A nanobody against L-rhamnose mutarotase

A tryptophan on a helix is the bulkiest landmark of our site on bacterial L-rhamnose mutarotase, a surface that mixes oily side chains with acidic ones. Every structure and binding outcome here is computed, and none comes from an experiment.

The target: MARVGFSMQLKAGNEVEYKKRHDEIWPDLQDLLKEVGIRNYSIYRQRLSLFGYLEIDDPSALERLPEEELMKKWWRYMEPLMECNEDSSPKMTALEETFHLD

The starting nanobody: EVQVVESGGGLVQPGGSLRLSCAASGFGDEFHNTFIGWYRQAPGNQHERVAIIAFTGITKYPDSVKGRFTISRDNAKNTGYLQMNSLKSEDTAVYYCAASLWFRGHGKYWGQGTQVTVSS

Predicted structure:
């Protein structure tokens, strides 16, 4: 089981809309995330910084997400709100785990 | 541009060992955020993943090589390694290293491959 931490960046003025779109997450996207084995997925925000945490038993399953058309559609949908790569995926920085307590 | 280059292949007798290296360049400060995978392809077969190491350090192996192969990484040298022990004739293949940054929406970056031949 792997624990994955990462950060992302919102563009100014999009804090409320970001939360709203996630509160209204597409049911099939939710199913996809669960199907790849993601659980305990939370995104925290401080100002414009976003901090994600998720758990996954087989981290290689994360390699499927960029290839899923549904994931690409979600990225395009969210792109106006945040800093993104040229393919609309969010700019992410992997975070190093400094402490873990079971 | 990102490049990945394998080395360390060769001819070895059954029961022997080899250590493959996967030298990466062009990732800048991002190499530590990569998955590194080792794949092999024998003639007439598709690629088979024989090891993967996540940026978290977690590793996975198929049953065919578990206990015999060990993947590792040295982020300071932008290099991944595959230690192959107790080699069998069925391990004969071209071995490829692949590196990826799953969270950036880029595909895998593949090397050109290195031949491993296990023969008496």
């Amino acid at each position: 089981m792997a624990r994955v931490g990462f950060s992302m960046q919102l563009k100014a003025g999009n804090e409320v809309e970001y939360k709203k779109r996630h509160d209204e997450i597409w049911p099939d996207l939710q199913d996809l995330l669960k199907e790849v084995g993601i659980r305990n997925y939370s995104i925290y925000r401080q100002r414009l910084s976003l901090f994600g945490y998720l758990e996954i038993d087989d981290p290689s399953a994360l390699e499927r997400l960029p290839e899923e058309e549904l994931m690409k559609k979600w990225w395009r949908y969210m792109e106006p709100l945040m800093e993104c790569n040229e393919d609309s995926s969010p700019k992410m920085t992997a975070l190093e785990e400094t402490f873990h307590l079971d | 541009e990102v490049q990945v280059v394998e080395s360390g292949g060769g001819l070895v007798q059954p029961g022997g060992s080899l250590r493959l290296s996967c030298a990466a360049s062009g990732f800048g400060d991002e190499f530590h955020n990569t998955f590194i995978g080792w794949y092999r392809q024998a003639p007439g077969n598709q690629h088979e993943r024989v090891a993967i190491i996540a940026f978290t350090g977690i590793t996975k192996y198929p049953d065919s090589v578990k206990g015999r192969f060990t993947i590792s990484r040295d982020n300071a040298k932008n290099t991944g390694y595959l230690q192959m022990n107790s080699l069998k004739s069925e391990d004969t293949a071209v071995y490829y290293c692949a590196a990826s940054l799953w969270f950036r929406g880029h595909g895998k970056y593949w090397g050109q491959g290195t031949q491993v031949t296990v023969s008496s």

Numbering runs sequentially along each chain, without an antibody scheme. All mutations are in the binder, in its recognition loops CDR1, CDR2 and CDR3. Each design is built on and compared with the best so far, the incumbent.

Does a CDR3 with leucine in place of Trp102 and serine in place of His106 outperform the start? Yes, it is predicted to, and becomes the incumbent. Leucine keeps target Leu62 but gives up Met92, while serine turns a glancing contact with target Asp87 into a backbone hydrogen bond. Binder Phe103 now also reaches target Leu62, perhaps because its smaller neighbor leaves room.

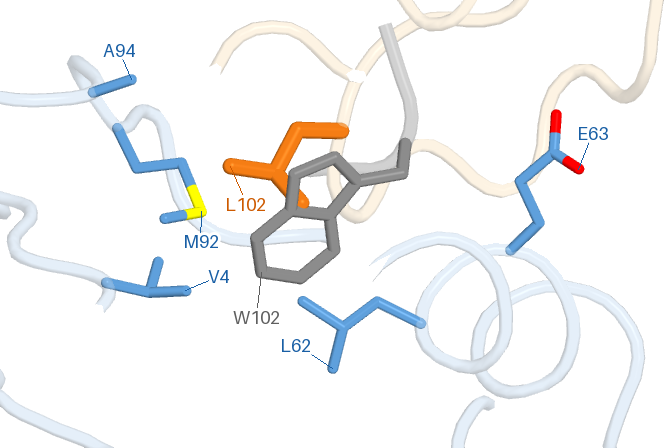
Leucine in place of Trp102 near target Leu62 and Met92, with the old side chain gray, the new orange and target residues blue. Here and below, any dashes link polar atoms that lie close in one sampled model; some don't hold up in repeat predictions, and the text doesn't count them.

How should we classify asparagine in place of both Phe35 and Lys60, with valine in place of Leu102? Predicted binding decreases, and no reliable complex emerges. Phe35 in CDR1 had covered target Pro59, Ser60 and Glu63, Lys60 in CDR2 met target Asp58, and Leu102 met target Leu62. Shrinking all three plausibly removes too much packing.

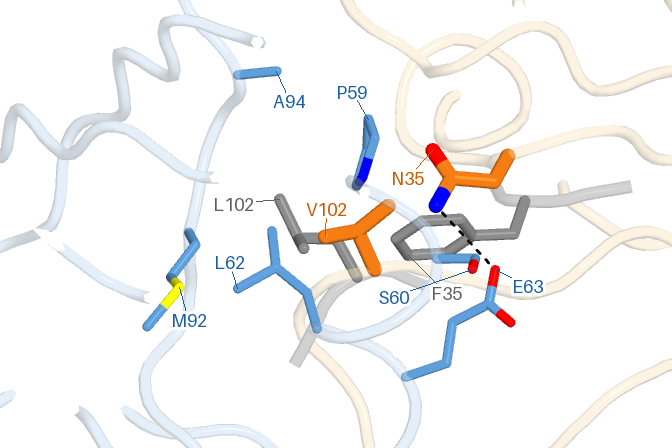
Asparagine in place of Phe35 and valine in place of Leu102, near target Pro59 and Leu62.

Should we expect a boost from leucine in place of Lys60, proline in place of Gly105 and isoleucine in place of Ser106? No, expect a decline, with the binder's placement uncertain. The incumbent's residues 105 and 106 both make backbone hydrogen bonds to target Asp87, which proline, rigid and lacking an amide hydrogen, may disturb.

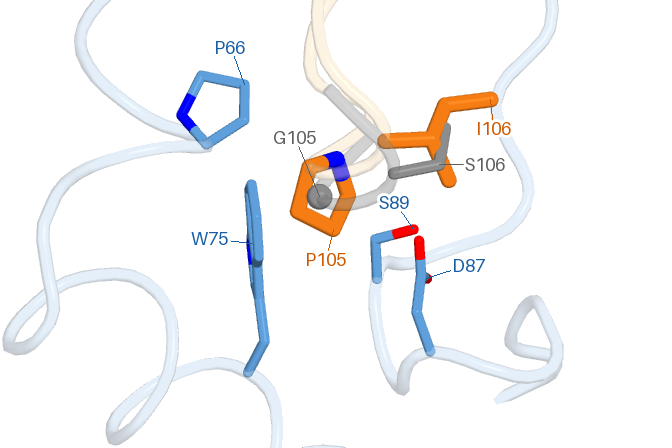
Proline in place of Gly105 and isoleucine in place of Ser106, near target Trp75 and Asp87.

What do arginine in place of Ser100 and tyrosine in place of Phe103 do to affinity? They reduce predicted affinity and leave no trustworthy structure. Ser100 had hydrogen-bonded to target Glu63, and Phe103 lay against target Leu62, Leu65 and Met92. Arginine may be too long, or tyrosine's hydroxyl unwelcome among oily neighbors.

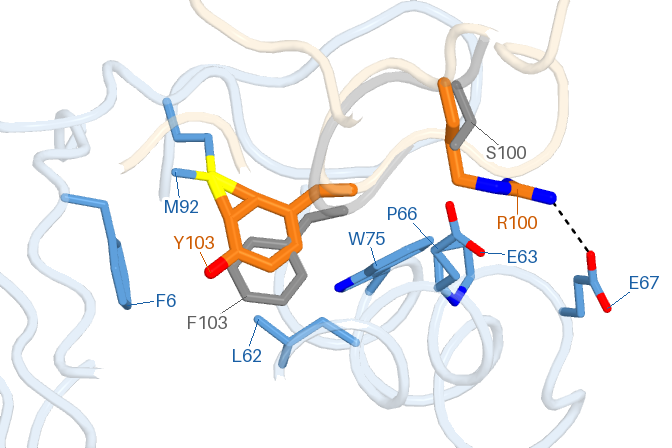
Arginine in place of Ser100 and tyrosine in place of Phe103, near target Glu63 and Met92.

What is predicted for isoleucine in place of Gly105? Improvement, so we carry it forward. The backbone bond to target Asp87 survives, and the new side chain rests against target Lys72, Trp75 and Asp87, apparently covering surface that glycine leaves bare. Binder Lys108 also gains a salt bridge to target Glu63.

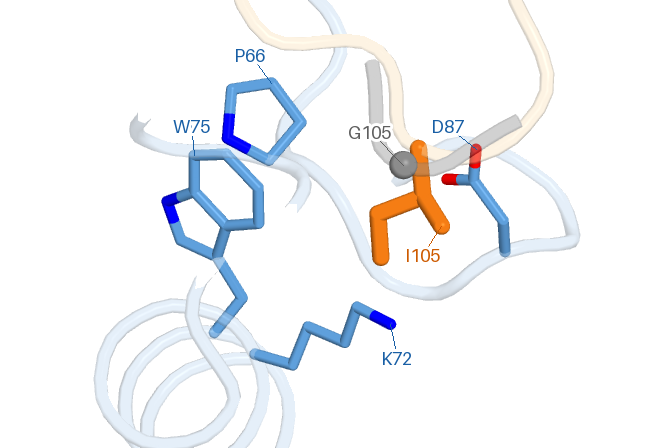
Isoleucine in place of Gly105, near target Lys72, Trp75 and Asp87.

Are valine in place of Ile52, leucine in place of Ile58 and histidine in place of Ser106 tolerated? Yes, modelled affinity even improves, and all three enter the incumbent. In CDR2, valine keeps target Ser60, while leucine keeps target Pro59 but loses Ala2. Histidine adds packing to the backbone bond with target Asp87, although binder Lys108 loses its salt bridge. We cannot credit any one mutation.

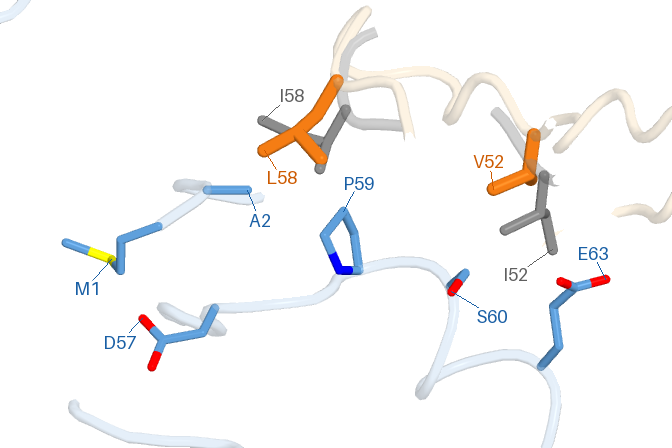
Valine in place of Ile52 and leucine in place of Ile58, near target Ala2, Pro59 and Ser60.

Does proline in place of His32, with tyrosine in place of Phe55, beat the incumbent? No, predicted binding is far worse. CDR1 loses histidine's faint touch on target Thr93 and Ala94. In CDR2, tyrosine keeps target Val4 and Ala94 and adds a hydrogen bond to the Gly5 backbone. Despite other new contacts, binder Arg49 and Lys60 lose their salt bridges to target Glu63 and Asp58, which may contribute.

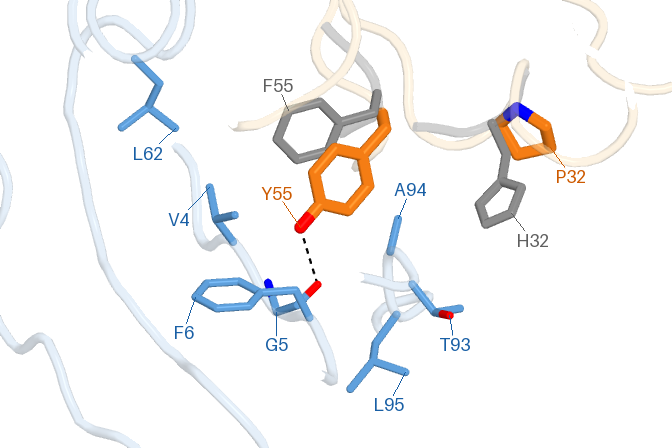
Proline in place of His32 and tyrosine in place of Phe55, near target Val4, Gly5 and Ala94.

Is binding increased, decreased or unchanged with tyrosine in place of Val52, asparagine in place of Arg104 and threonine in place of Ile105? Greatly decreased, the prediction says. Tyrosine and threonine add hydrogen bonds to target Ser60 and Asp87, but asparagine only grazes target Asn85, where arginine had rested. Binder Phe35 also leaves target Pro59 and Ser60, and binder Arg49 loses its salt bridge. The new bonds seemingly cannot compensate.

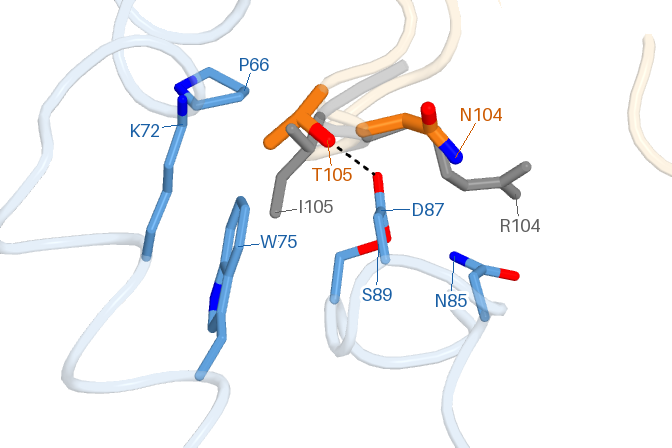
Asparagine in place of Arg104 and threonine in place of Ile105, near target Trp75, Asn85 and Asp87.

Would leucine in place of Asn33 and asparagine in place of His106 strengthen binding? No, a decline is expected. Residue 33 in CDR1 trades a hydrogen bond to the backbone of target Ala94 for simple packing, since leucine's side chain has no polar group. Residue 106 lets go of target Asp87, and binder Val52 of target Ser60.

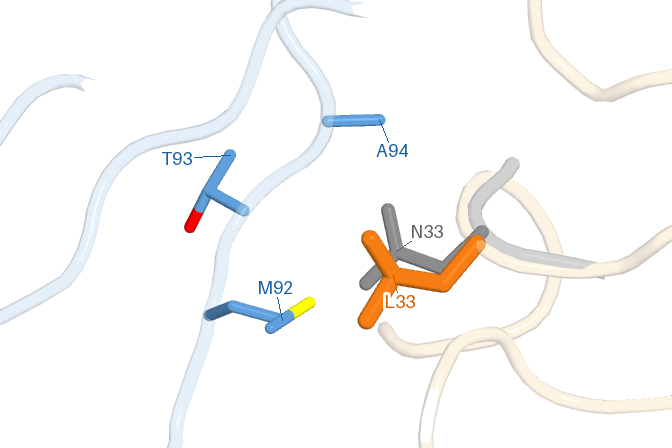
Leucine in place of Asn33, near target Met92, Thr93 and Ala94.

What word describes threonine in place of Phe35 with isoleucine in place of Arg104? Decline, and a steep one in computed binding. With no dependable complex, we can only infer that these shorter, branched side chains fail to replace the ring over target Pro59 or the long reach to target Asn85.

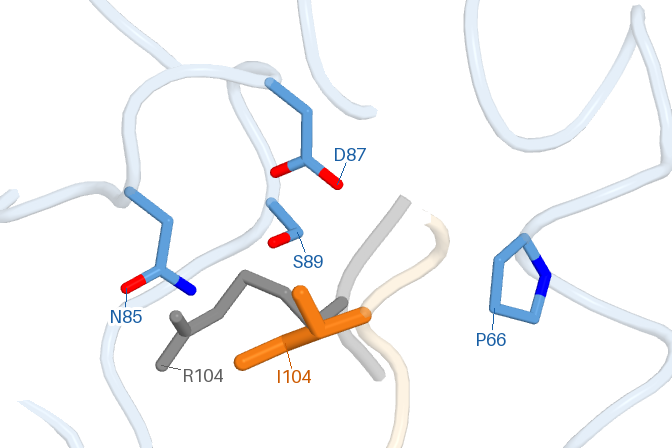
Isoleucine in place of Arg104, near target Asn85 and Asp87.

Can the binder take threonine in place of Ser100 and aspartate in place of Leu102 without loss? No, much predicted affinity is lost, and the docking is unresolved. Leucine had sat against target Leu62 and Met92, where burying a charge would probably be costly. Threonine might also upset serine's bond to target Glu63.

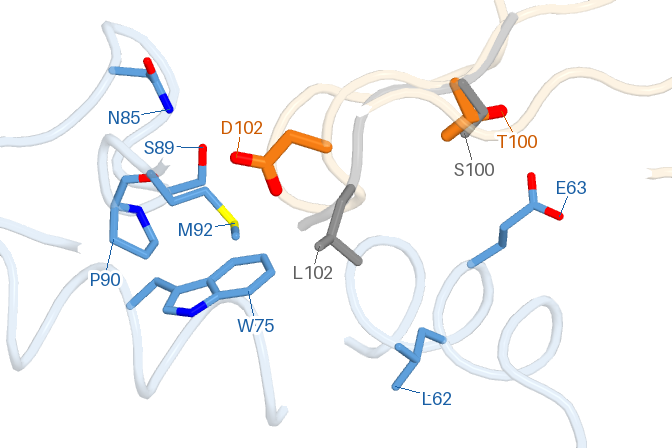
Threonine in place of Ser100 and aspartate in place of Leu102, laid onto the earlier pose near target Leu62, Glu63 and Met92.

Does valine in place of Phe35, with proline in place of Ile105, outperform the incumbent? No, it is predicted to underperform badly, with no convincing fit. Valine offers the target's Pro59 helix less surface than phenylalanine, and proline may sacrifice both isoleucine's packing and its backbone bond to target Asp87.

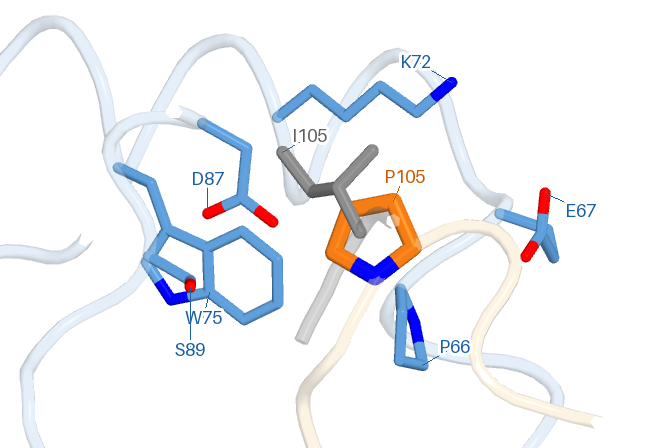
Proline in place of Ile105, near target Lys72, Trp75 and Asp87.

Which way does binding move with methionine in place of Asn33 and serine in place of both Arg104 and His106? Sharply down, as modelled. Methionine lies along target Ala94, Leu95 and Glu96 but forfeits asparagine's hydrogen bond. Ser104 scarcely reaches target Asn85, and Ser106 retains only its backbone bond to target Asp87. Binder Leu102 and Ile105 find new contacts, but the latter loses target Lys72 and its bond to Asp87, suggesting a shifted loop.

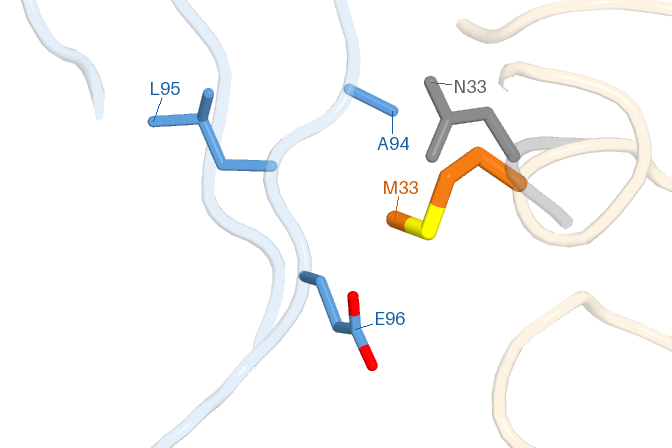
Methionine in place of Asn33 near target Ala94, Leu95 and Glu96, with the old binder laid onto the new pose.

Should we expect isoleucine in place of Leu58 to boost binding? Yes, a boost is predicted, and this becomes the incumbent. Isoleucine keeps target Pro59 and recovers Ala2, so branching nearer the backbone seems to fit better here. Framework Arg49 of the binder also gains a hydrogen bond to target Ser60. Leucine was probably a passenger when it arrived with two other mutations.

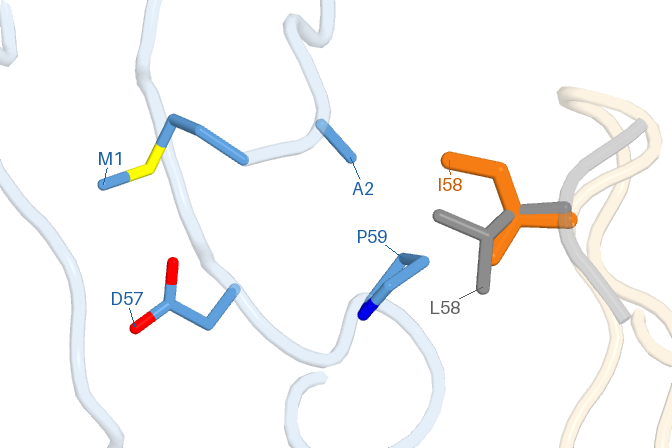
Isoleucine in place of Leu58, near target Ala2 and Pro59.

What happens to affinity with tyrosine in place of Val52 and arginine in place of Ile105? Computed affinity falls a long way. Tyrosine hydrogen-bonds to target Glu63, but binder Arg49 loses its salt bridge there. At 105, arginine gives up target Trp75 and brings positive charge close to target Lys72, which likely repels it.

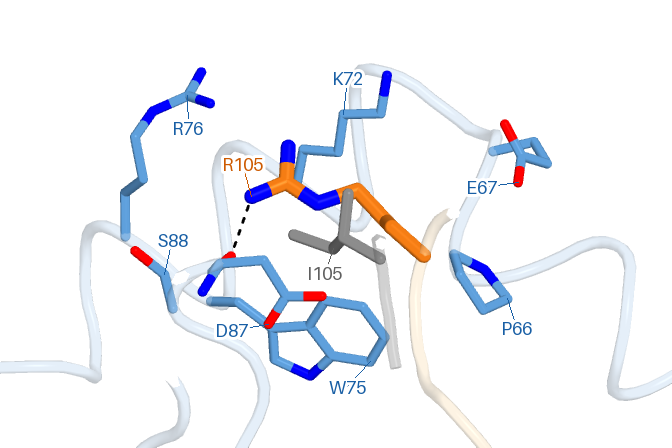
Arginine in place of Ile105, near target Lys72, Trp75 and Asp87.

How would we sum up isoleucine in place of Ala54 with lysine in place of Ser100? A large predicted decline. Residue 54 in CDR2 still touches target Pro59, but binder Val52 and Ile58 lose their hold on that helix and binder Lys60 loses its salt bridge, suggesting crowding. Despite its opposite charge, the new lysine merely leans on target Glu63, where serine made a hydrogen bond.

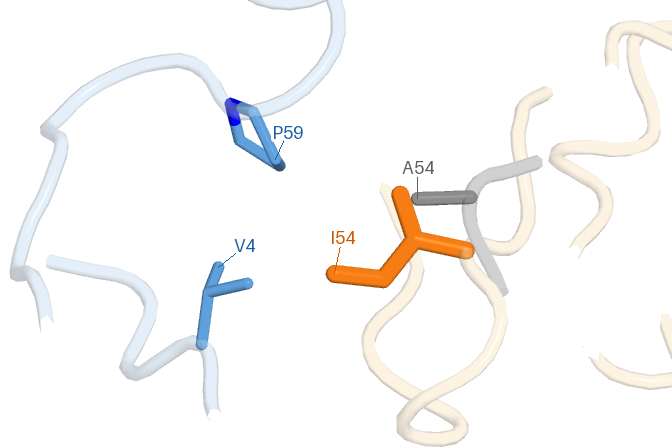
Isoleucine in place of Ala54, near target Val4 and Pro59.

Is leucine tolerated in place of both Ile58 and Phe103? No, predicted affinity drops. Residue 58 again loses target Ala2. Residue 103 keeps target Trp75 and Met92 and gains Leu65, but loses target Phe6, Leu62 and a backbone bond to Ser89. Since leucine at 58 is already disfavored alone, the missing ring's share is uncertain.

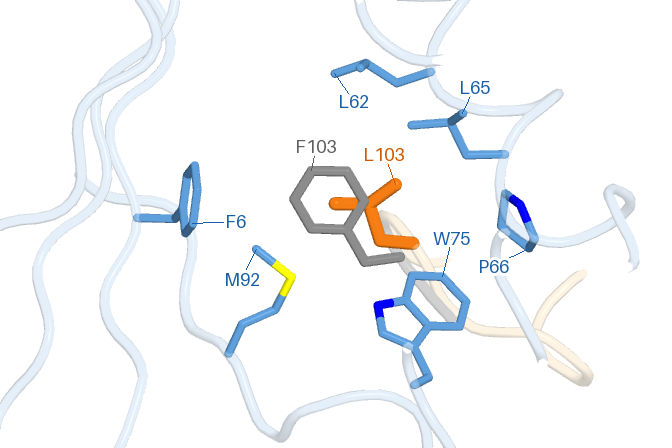
Leucine in place of Phe103, near target Phe6, Leu62, Trp75 and Met92.

The best design overall is the one that restores Ile58. Predicted to bind far better than the start, it differs by valine in place of Ile52, leucine in place of Trp102 and isoleucine in place of Gly105.

Its sequence: EVQVVESGGGLVQPGGSLRLSCAASGFGDEFHNTFIGWYRQAPGNQHERVAVIAFTGITKYPDSVKGRFTISRDNAKNTGYLQMNSLKSEDTAVYYCAASLLFRIHGKYWGQGTQVTVSS

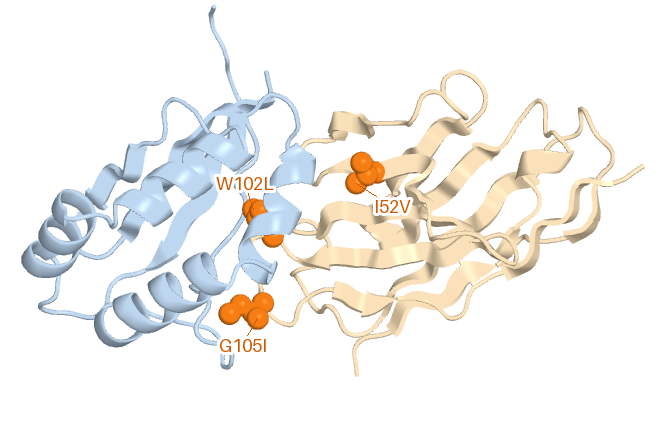
The final complex, target pale blue and binder pale orange, with side chains that differ from the start as orange spheres.

So what does this target want? In CDR3, the predictions favor hydrophobic side chains: Leu102 and Phe103 against target Leu62 and Met92, and Ile105 against target Lys72 and Trp75. Around them they favor small, polar Ser100 at target Glu63, long Arg104 at target Asn85, and backbone bonds from residues 105 and 106 to target Asp87. Along the target's Pro59 helix they favor the binder's aromatic Phe35, compact Val52 and Ala54, and branched Ile58, flanked by salt bridges from binder Arg49 and Lys60, while binder Asn33 and Phe55 meet target Ala94.

The predictions discourage proline or positive charge at 105, negative charge at 102, long basic residues at 100, bulk at 52 or 54, and small side chains at 35. Those warnings all come from combined mutations, and only the isoleucines at 58 and 105 are supported by single changes.